A tryptophan on one of the target's β-strands was the landmark of this site, with a methionine nearby and charged and polar side chains around them. The target was phage minor tail protein U from Rhodobacterales, possibly a single domain of it, and the binder was a helical miniprotein of 77 residues.

Target sequence: MSNAVIAEAISRLTAALPGWRDATGAAHPTPEGKLPAFAVRVTYTDAERLSMDDPREMKEGQLEVELSCQTPANDERGLQDLAGQFTAAIFTPDDDLAGTAWQINRGSFEADHGKGESRLSTGALTFPIQVIE

Starting binder: QESAFRIMAAMSEADLLESKREQRRILRESGGRLNNDEAQVLALAEFFRKNAGSRRLRRIYRAFARRLARLLARVRR

A model of the two together, with the target as the first chain:
Amino acid sequence: MSNAVIAEAISRLTAALPGWRDATGAAHPTPEGKLPAFAVRVTYTDAERLSMDDPREMKEGQLEVELSCQTPANDERGLQDLAGQFTAAIFTPDDDLAGTAWQINRGSFEADHGKGESRLSTGALTFPIQVIE
Amino acid sequence: QESAFRIMAAMSEADLLESKREQRRILRESGGRLNNDEAQVLALAEFFRKNAGSRRLRRIYRAFARRLARLLARVRR
Repeated sequence: MSNAVIAEAISRLTAALPGWRDATGAAHPTPEGKLPAFAVRVTYTDAERLSMDDPREMKEGQLEVELSCQTPANDERGLQDLAGQFTAAIFTPDDDLAGTAWQINRGSFEADHGKGESRLSTGALTFPIQVIE
Repeated sequence: QESAFRIMAAMSEADLLESKREQRRILRESGGRLNNDEAQVLALAEFFRKNAGSRRLRRIYRAFARRLARLLARVRR
């Protein structure tokens, strides 16, 4: 389960966003007292073996970064600003996450505005990736 | 998902590295006009053009020529 892509992403996020807790791999949602937090995961949607003589696979999938924080309201503008900061940490300046991926593409962001009494704001950044391993 | 993925999966690591060097050159020269996927498609086209003398690579190209043409048409709009 250890994944060099995940480890590199965590490293970049930790360095760029020192007030954010790494909640990667947690079995439960982050409690309010532990916010703000991020979590990183990778999902592969396709894999093909390279050549007949190479046991490695070319894999295609997504690096997902979930953000969780408290806001006074469903602050879409503030979440977009955070998405920009997370994107800058992950995507720039290289195109391969320090060689852990073959390629990473600029991500997309979707906010999840909880309904009801919660002041929890969540969002997911999704970066298409290609990996050879 | 239809992308360059299937074409690249048929290529050796050496082929992929050569194509990646071209991709980075194309991306730099684009001045921000192209994203990584667009530059990847253009780089694959250039890679197969430069290596048209290779029997192995011509076989791979023939297998994916229609897909590559569709991808190129989308990039060059």

Every structure and binding outcome described here was predicted by computation, and none was measured.

The first mutant combined R6V and D37N. In the starting binder, R6 on helix 1 formed salt bridges with target D46 and E48, while D37 on helix 3 hydrogen-bonded to target Q103 and N105. In silico, affinity declined relative to the parent sequence. No reliable pose emerged. Losing the salt bridges was a plausible cause, but the two mutations could not be separated.

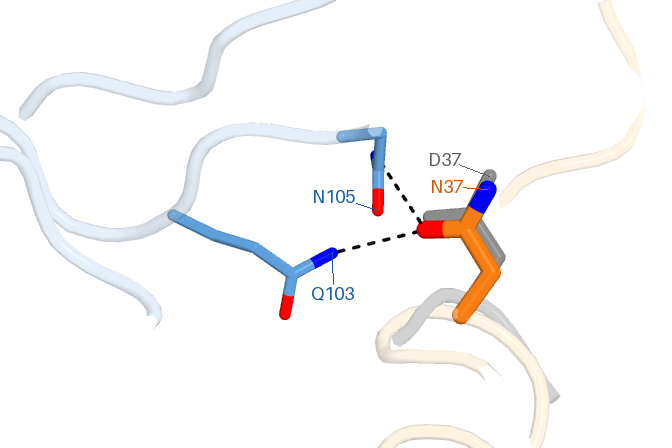
Binder D37N beside target Q103 and N105, with the old side chain gray, the new one orange and target residues blue. Only one of the repeated predictions is pictured each time, with dashes for its possible hydrogen bonds; the text follows the consensus of the predictions, so the two can differ.

A9L and L16K changed an alanine lying against target E48 and a helix 2 leucine resting on target M58 and W102. The prediction classed this mutant as strongly affinity-reducing. Its placement was uncertain, though a charge on that hydrophobic patch or crowding near E48 could have been responsible.

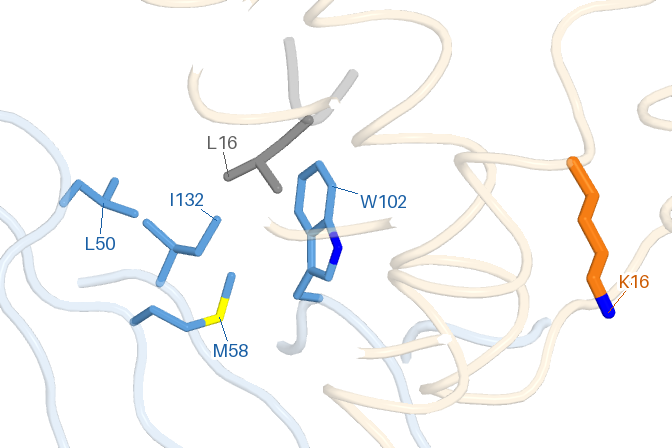
Binder L16K, overlaid on the parent pose, with target L50, M58, W102 and I132.

E13R reversed the charge of a helix 2 glutamate that paired with target R56 but also lay near target D54. Following this mutation, the target was expected to be bound far more weakly. The complex could not be modelled with confidence, but repulsion from R56 may have outweighed any attraction to D54.

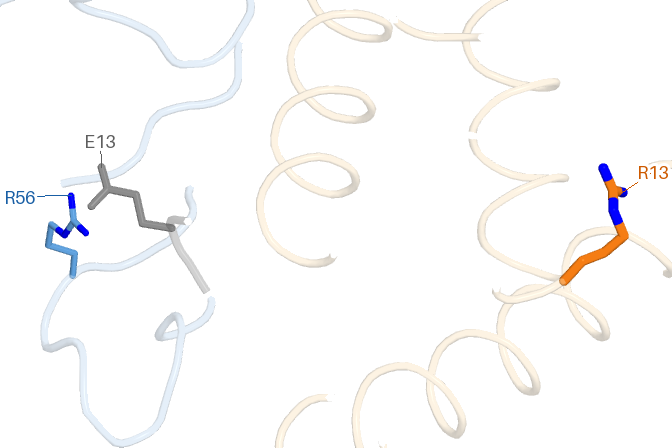
Binder E13R, overlaid on the parent pose, with target R56.

L17I and D37G altered a helix 2 leucine touching target W102 and the aspartate bonded to target Q103 and N105. On this prediction, the pair would weaken binding. There was no dependable structure to inspect. Glycine and β-branched isoleucine both suit helices less well than the residues they replaced, so either could have contributed.

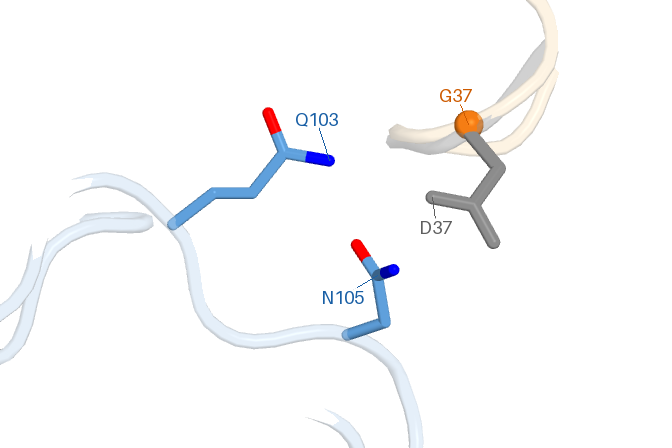
Binder D37G with target Q103 and N105.

L16H replaced only the leucine on target M58 and W102. Computed affinity fell far below that of the parent sequence. The binder found no convincing pose, which suggested that a polar ring was a poor substitute for aliphatic packing here.

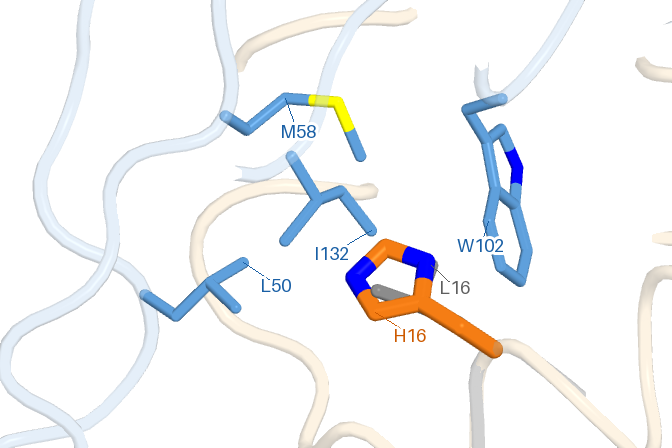
Binder L16H, overlaid on the parent pose, with target L50, M58, W102 and I132.

D37E added a methylene to the aspartate that hydrogen-bonded to target Q103 and N105. This mutant was classed as affinity-enhancing in the prediction and became the parent sequence. E37 only grazed those two residues, while binder M8 gained a contact with target Q130. A small shift in seating may have helped, as the contacts at position 37 did not explain the gain.

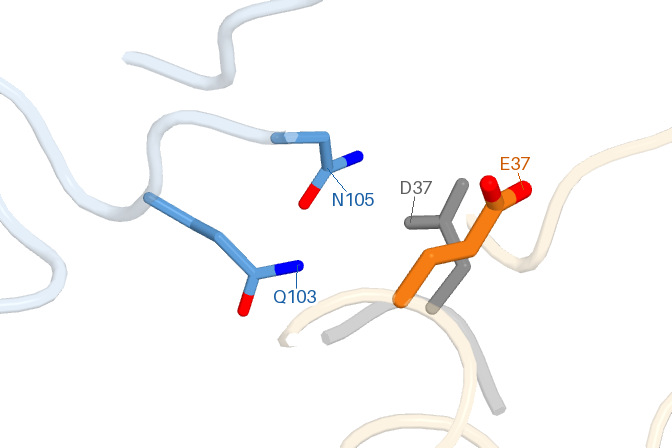
Binder D37E with target Q103 and N105.

S3N and R24K changed a loop serine hydrogen-bonded to target E60 and a helix 2 arginine bridging target D95 and D96. With both in place, the target was predicted to be bound less well than by the parent sequence. N3 kept the bond and binder N36 gained one to D95, but K24 held no lasting contact. The shorter lysine's loss of the salt bridges was the likelier cause, although it was not tested alone.

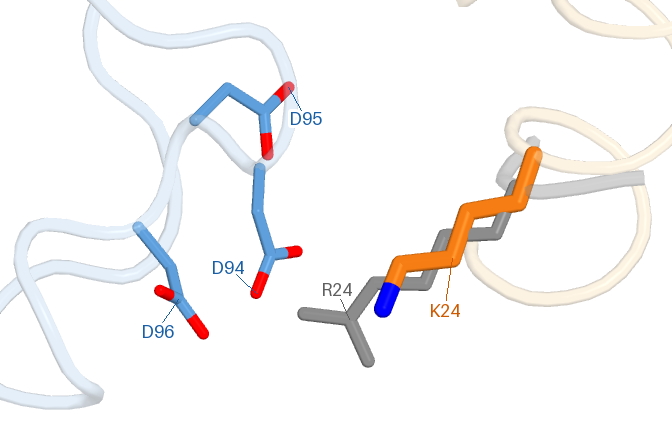
Binder R24K with target D94, D95 and D96.

M11I and Q40T replaced a loop methionine that brushed target L50 and a helix 3 glutamine hydrogen-bonded to target Q103 and Q130. As modelled, they would make binding much weaker. The pose was unresolved. Threonine was probably too short for the glutamine's bonds, but M11I may have shared the blame.

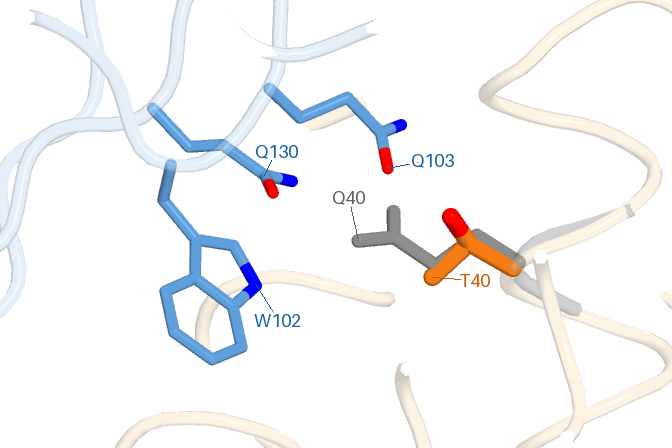
Binder Q40T, overlaid on the parent pose, with target W102, Q103 and Q130.

E13Y put an aromatic ring in place of the glutamate near target D54 and R56. In silico, affinity dropped steeply relative to the parent sequence. Tyrosine could not keep the salt bridge to R56, but without a trustworthy pose the cause remained open.

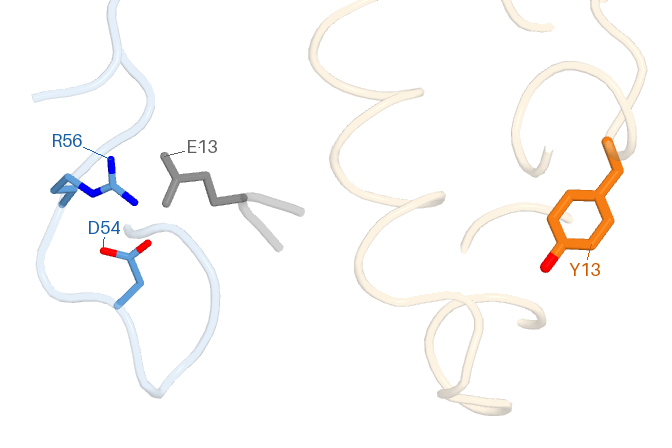
Binder E13Y, overlaid on the parent pose, with target D54 and R56.

F5L came with Q23R. Binder F5 on helix 1 lay across target strand residues D46 to E48 and M58 to E60, and Q23 on helix 2 hydrogen-bonded to target Q103. The computed verdict was strongly affinity-reducing. No clear binding mode remained. Leucine may have covered too little of the strands, or arginine may have fitted poorly beside Q103.

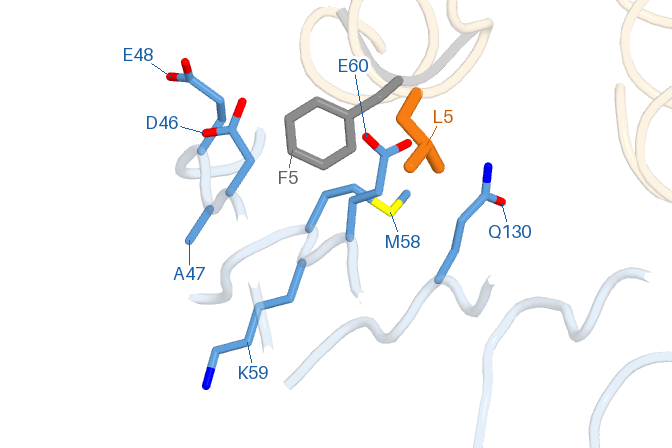
Binder F5L, overlaid on the parent pose, with target D46 to E48, M58 to E60 and Q130.

E13Y was then paired with L57N, changing both the glutamate bridged to target R56 and a helix 4 leucine with no persistent target contact. Following these mutations, the target was predicted to be bound far better, and both joined D37E in the parent sequence. Y13 lay against target R56, W102 and I132, plausibly extending the hydrophobic interface while removing a like charge near D54. N57 also stayed clear of the target, so the contacts did not explain why adding it reversed the result of E13Y alone.

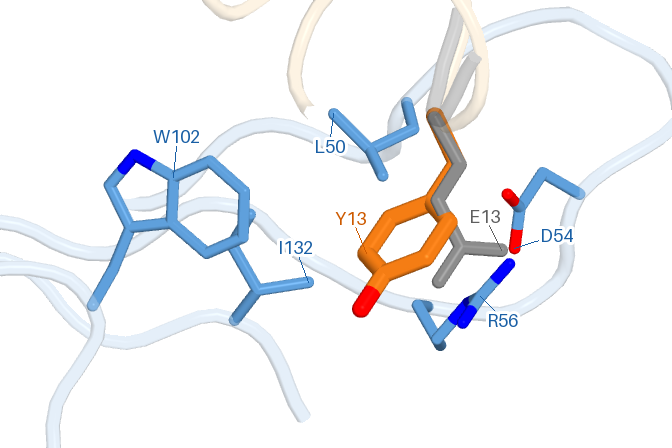
Binder E13Y with target L50, D54, R56, W102 and I132.

Q40N shortened the glutamine bonded to target Q103 and Q130. On this prediction, binding would be much weaker. N40 no longer engaged the target, and binder L16 lost a contact it had by then made with target L50. The amide apparently needed glutamine's full reach.

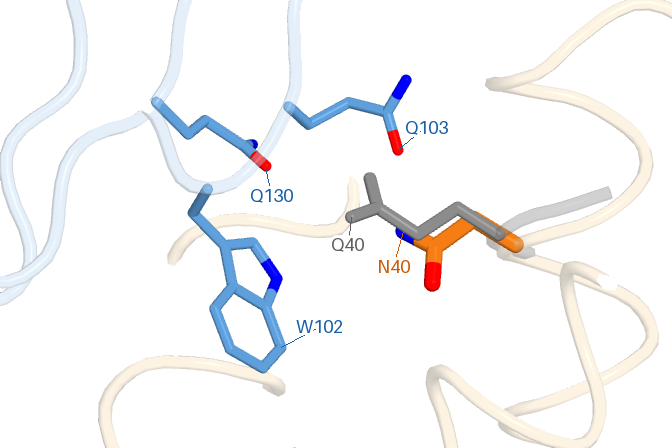
Binder Q40N with target W102, Q103 and Q130.

A10S and L17Q changed a helix 1 alanine with no stable target partner and the leucine against target W102. Modelled affinity declined relative to the parent sequence. S10 gained no partner and Q17 only skimmed the tryptophan, pointing to lost hydrophobic cover as the likely cost.

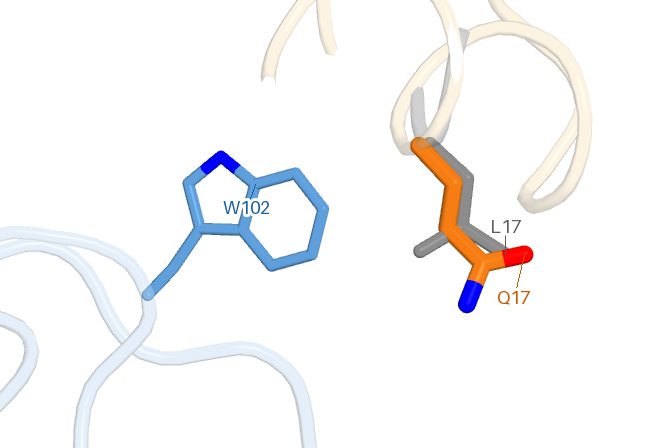
Binder L17Q with target W102.

L16Q put an amide where leucine nestled among target L50, M58 and W102. The mutant was predicted to be strongly affinity-reducing. It could not be placed reliably, and, as with lysine and histidine, a polar group seemed ill suited to this patch.

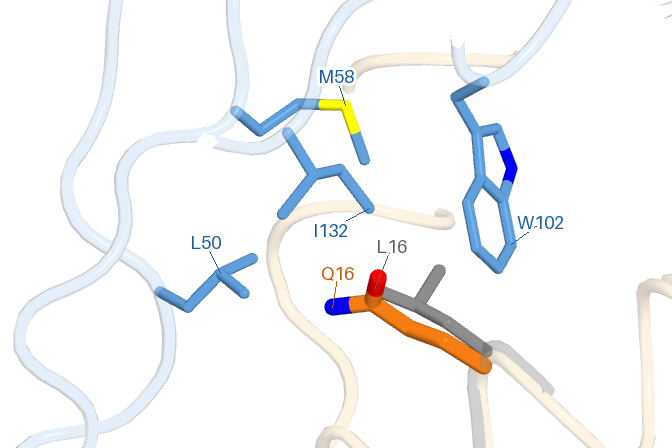
Binder L16Q, overlaid on the parent pose, with target L50, M58, W102 and I132.

N36A trimmed a helix 3 asparagine that leaned on target Q103 and hydrogen-bonded to the backbone of target I104. After this mutation, the target was expected to be bound far less well. The pose became uncertain, perhaps because that backbone bond had helped to position the helix.

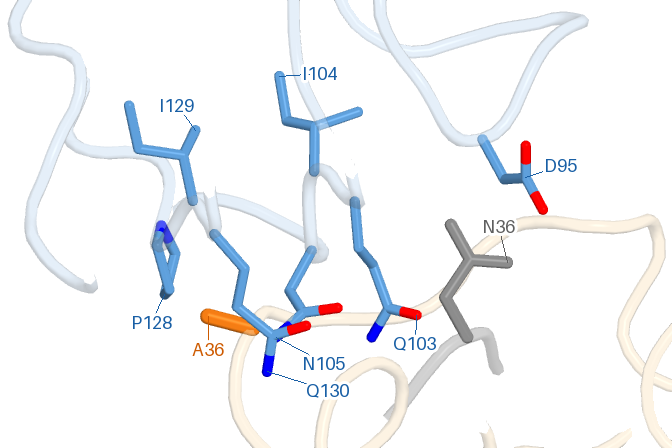
Binder N36A, overlaid on the parent pose, with target residues including Q103, I104 and N105.

L17Q was also made alone, again replacing the leucine on target W102. By this calculation, it would greatly weaken binding. No dependable pose was found, consistent with a need for nonpolar contact, though the contacts did not show why the loss had been milder alongside A10S.

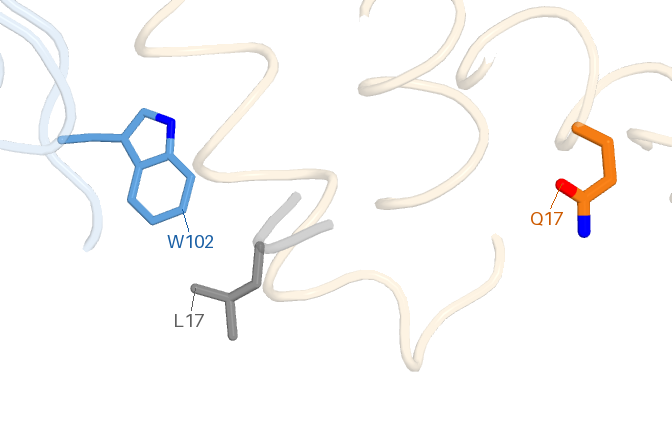
Binder L17Q, overlaid on the parent pose, with target W102.

The best design carried E13Y, D37E and L57N. It had a confidently modelled interface and was predicted to bind far better than the starting binder.

Final binder: QESAFRIMAAMSYADLLESKREQRRILRESGGRLNNEEAQVLALAEFFRKNAGSRRNRRIYRAFARRLARLLARVRR

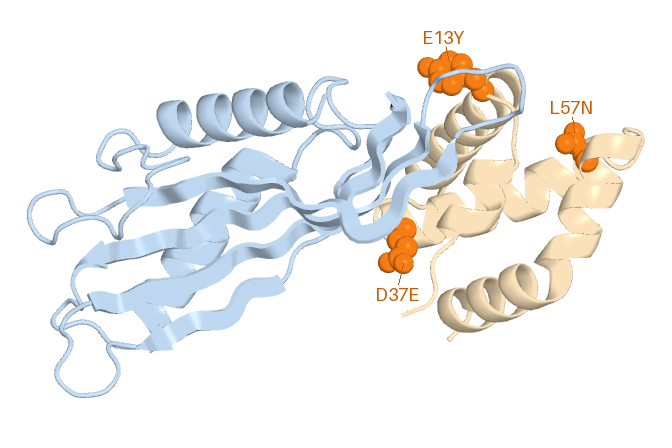
The final complex, with the target pale blue, the binder pale orange and the side chains changed from the start as orange spheres.

Overall, the predictions favored hydrophobic cover for target W102 and its neighbors L50, M58 and I132, supplied by leucines at binder positions 16 and 17, methionine at 8 and tyrosine at 13. That tyrosine was favored only together with N57, so the two were best kept as a pair. Beside this patch, the predictions favored amides of the appropriate length, with binder N36 reaching the backbone of target I104 and binder Q40 reaching target Q103 and Q130. Glutamate was preferred to aspartate at binder position 37.

Evidence from double mutants, and therefore less certain, supported keeping binder F5 across the strands, Q23 by target Q103, and arginines at 6 and 24 facing the target's acidic pairs D46/E48 and D95/D96. The changes to avoid, on these predictions, were polar or charged residues at binder position 16, glutamine at 17, arginine at 13, and shorter side chains at 36 or 40.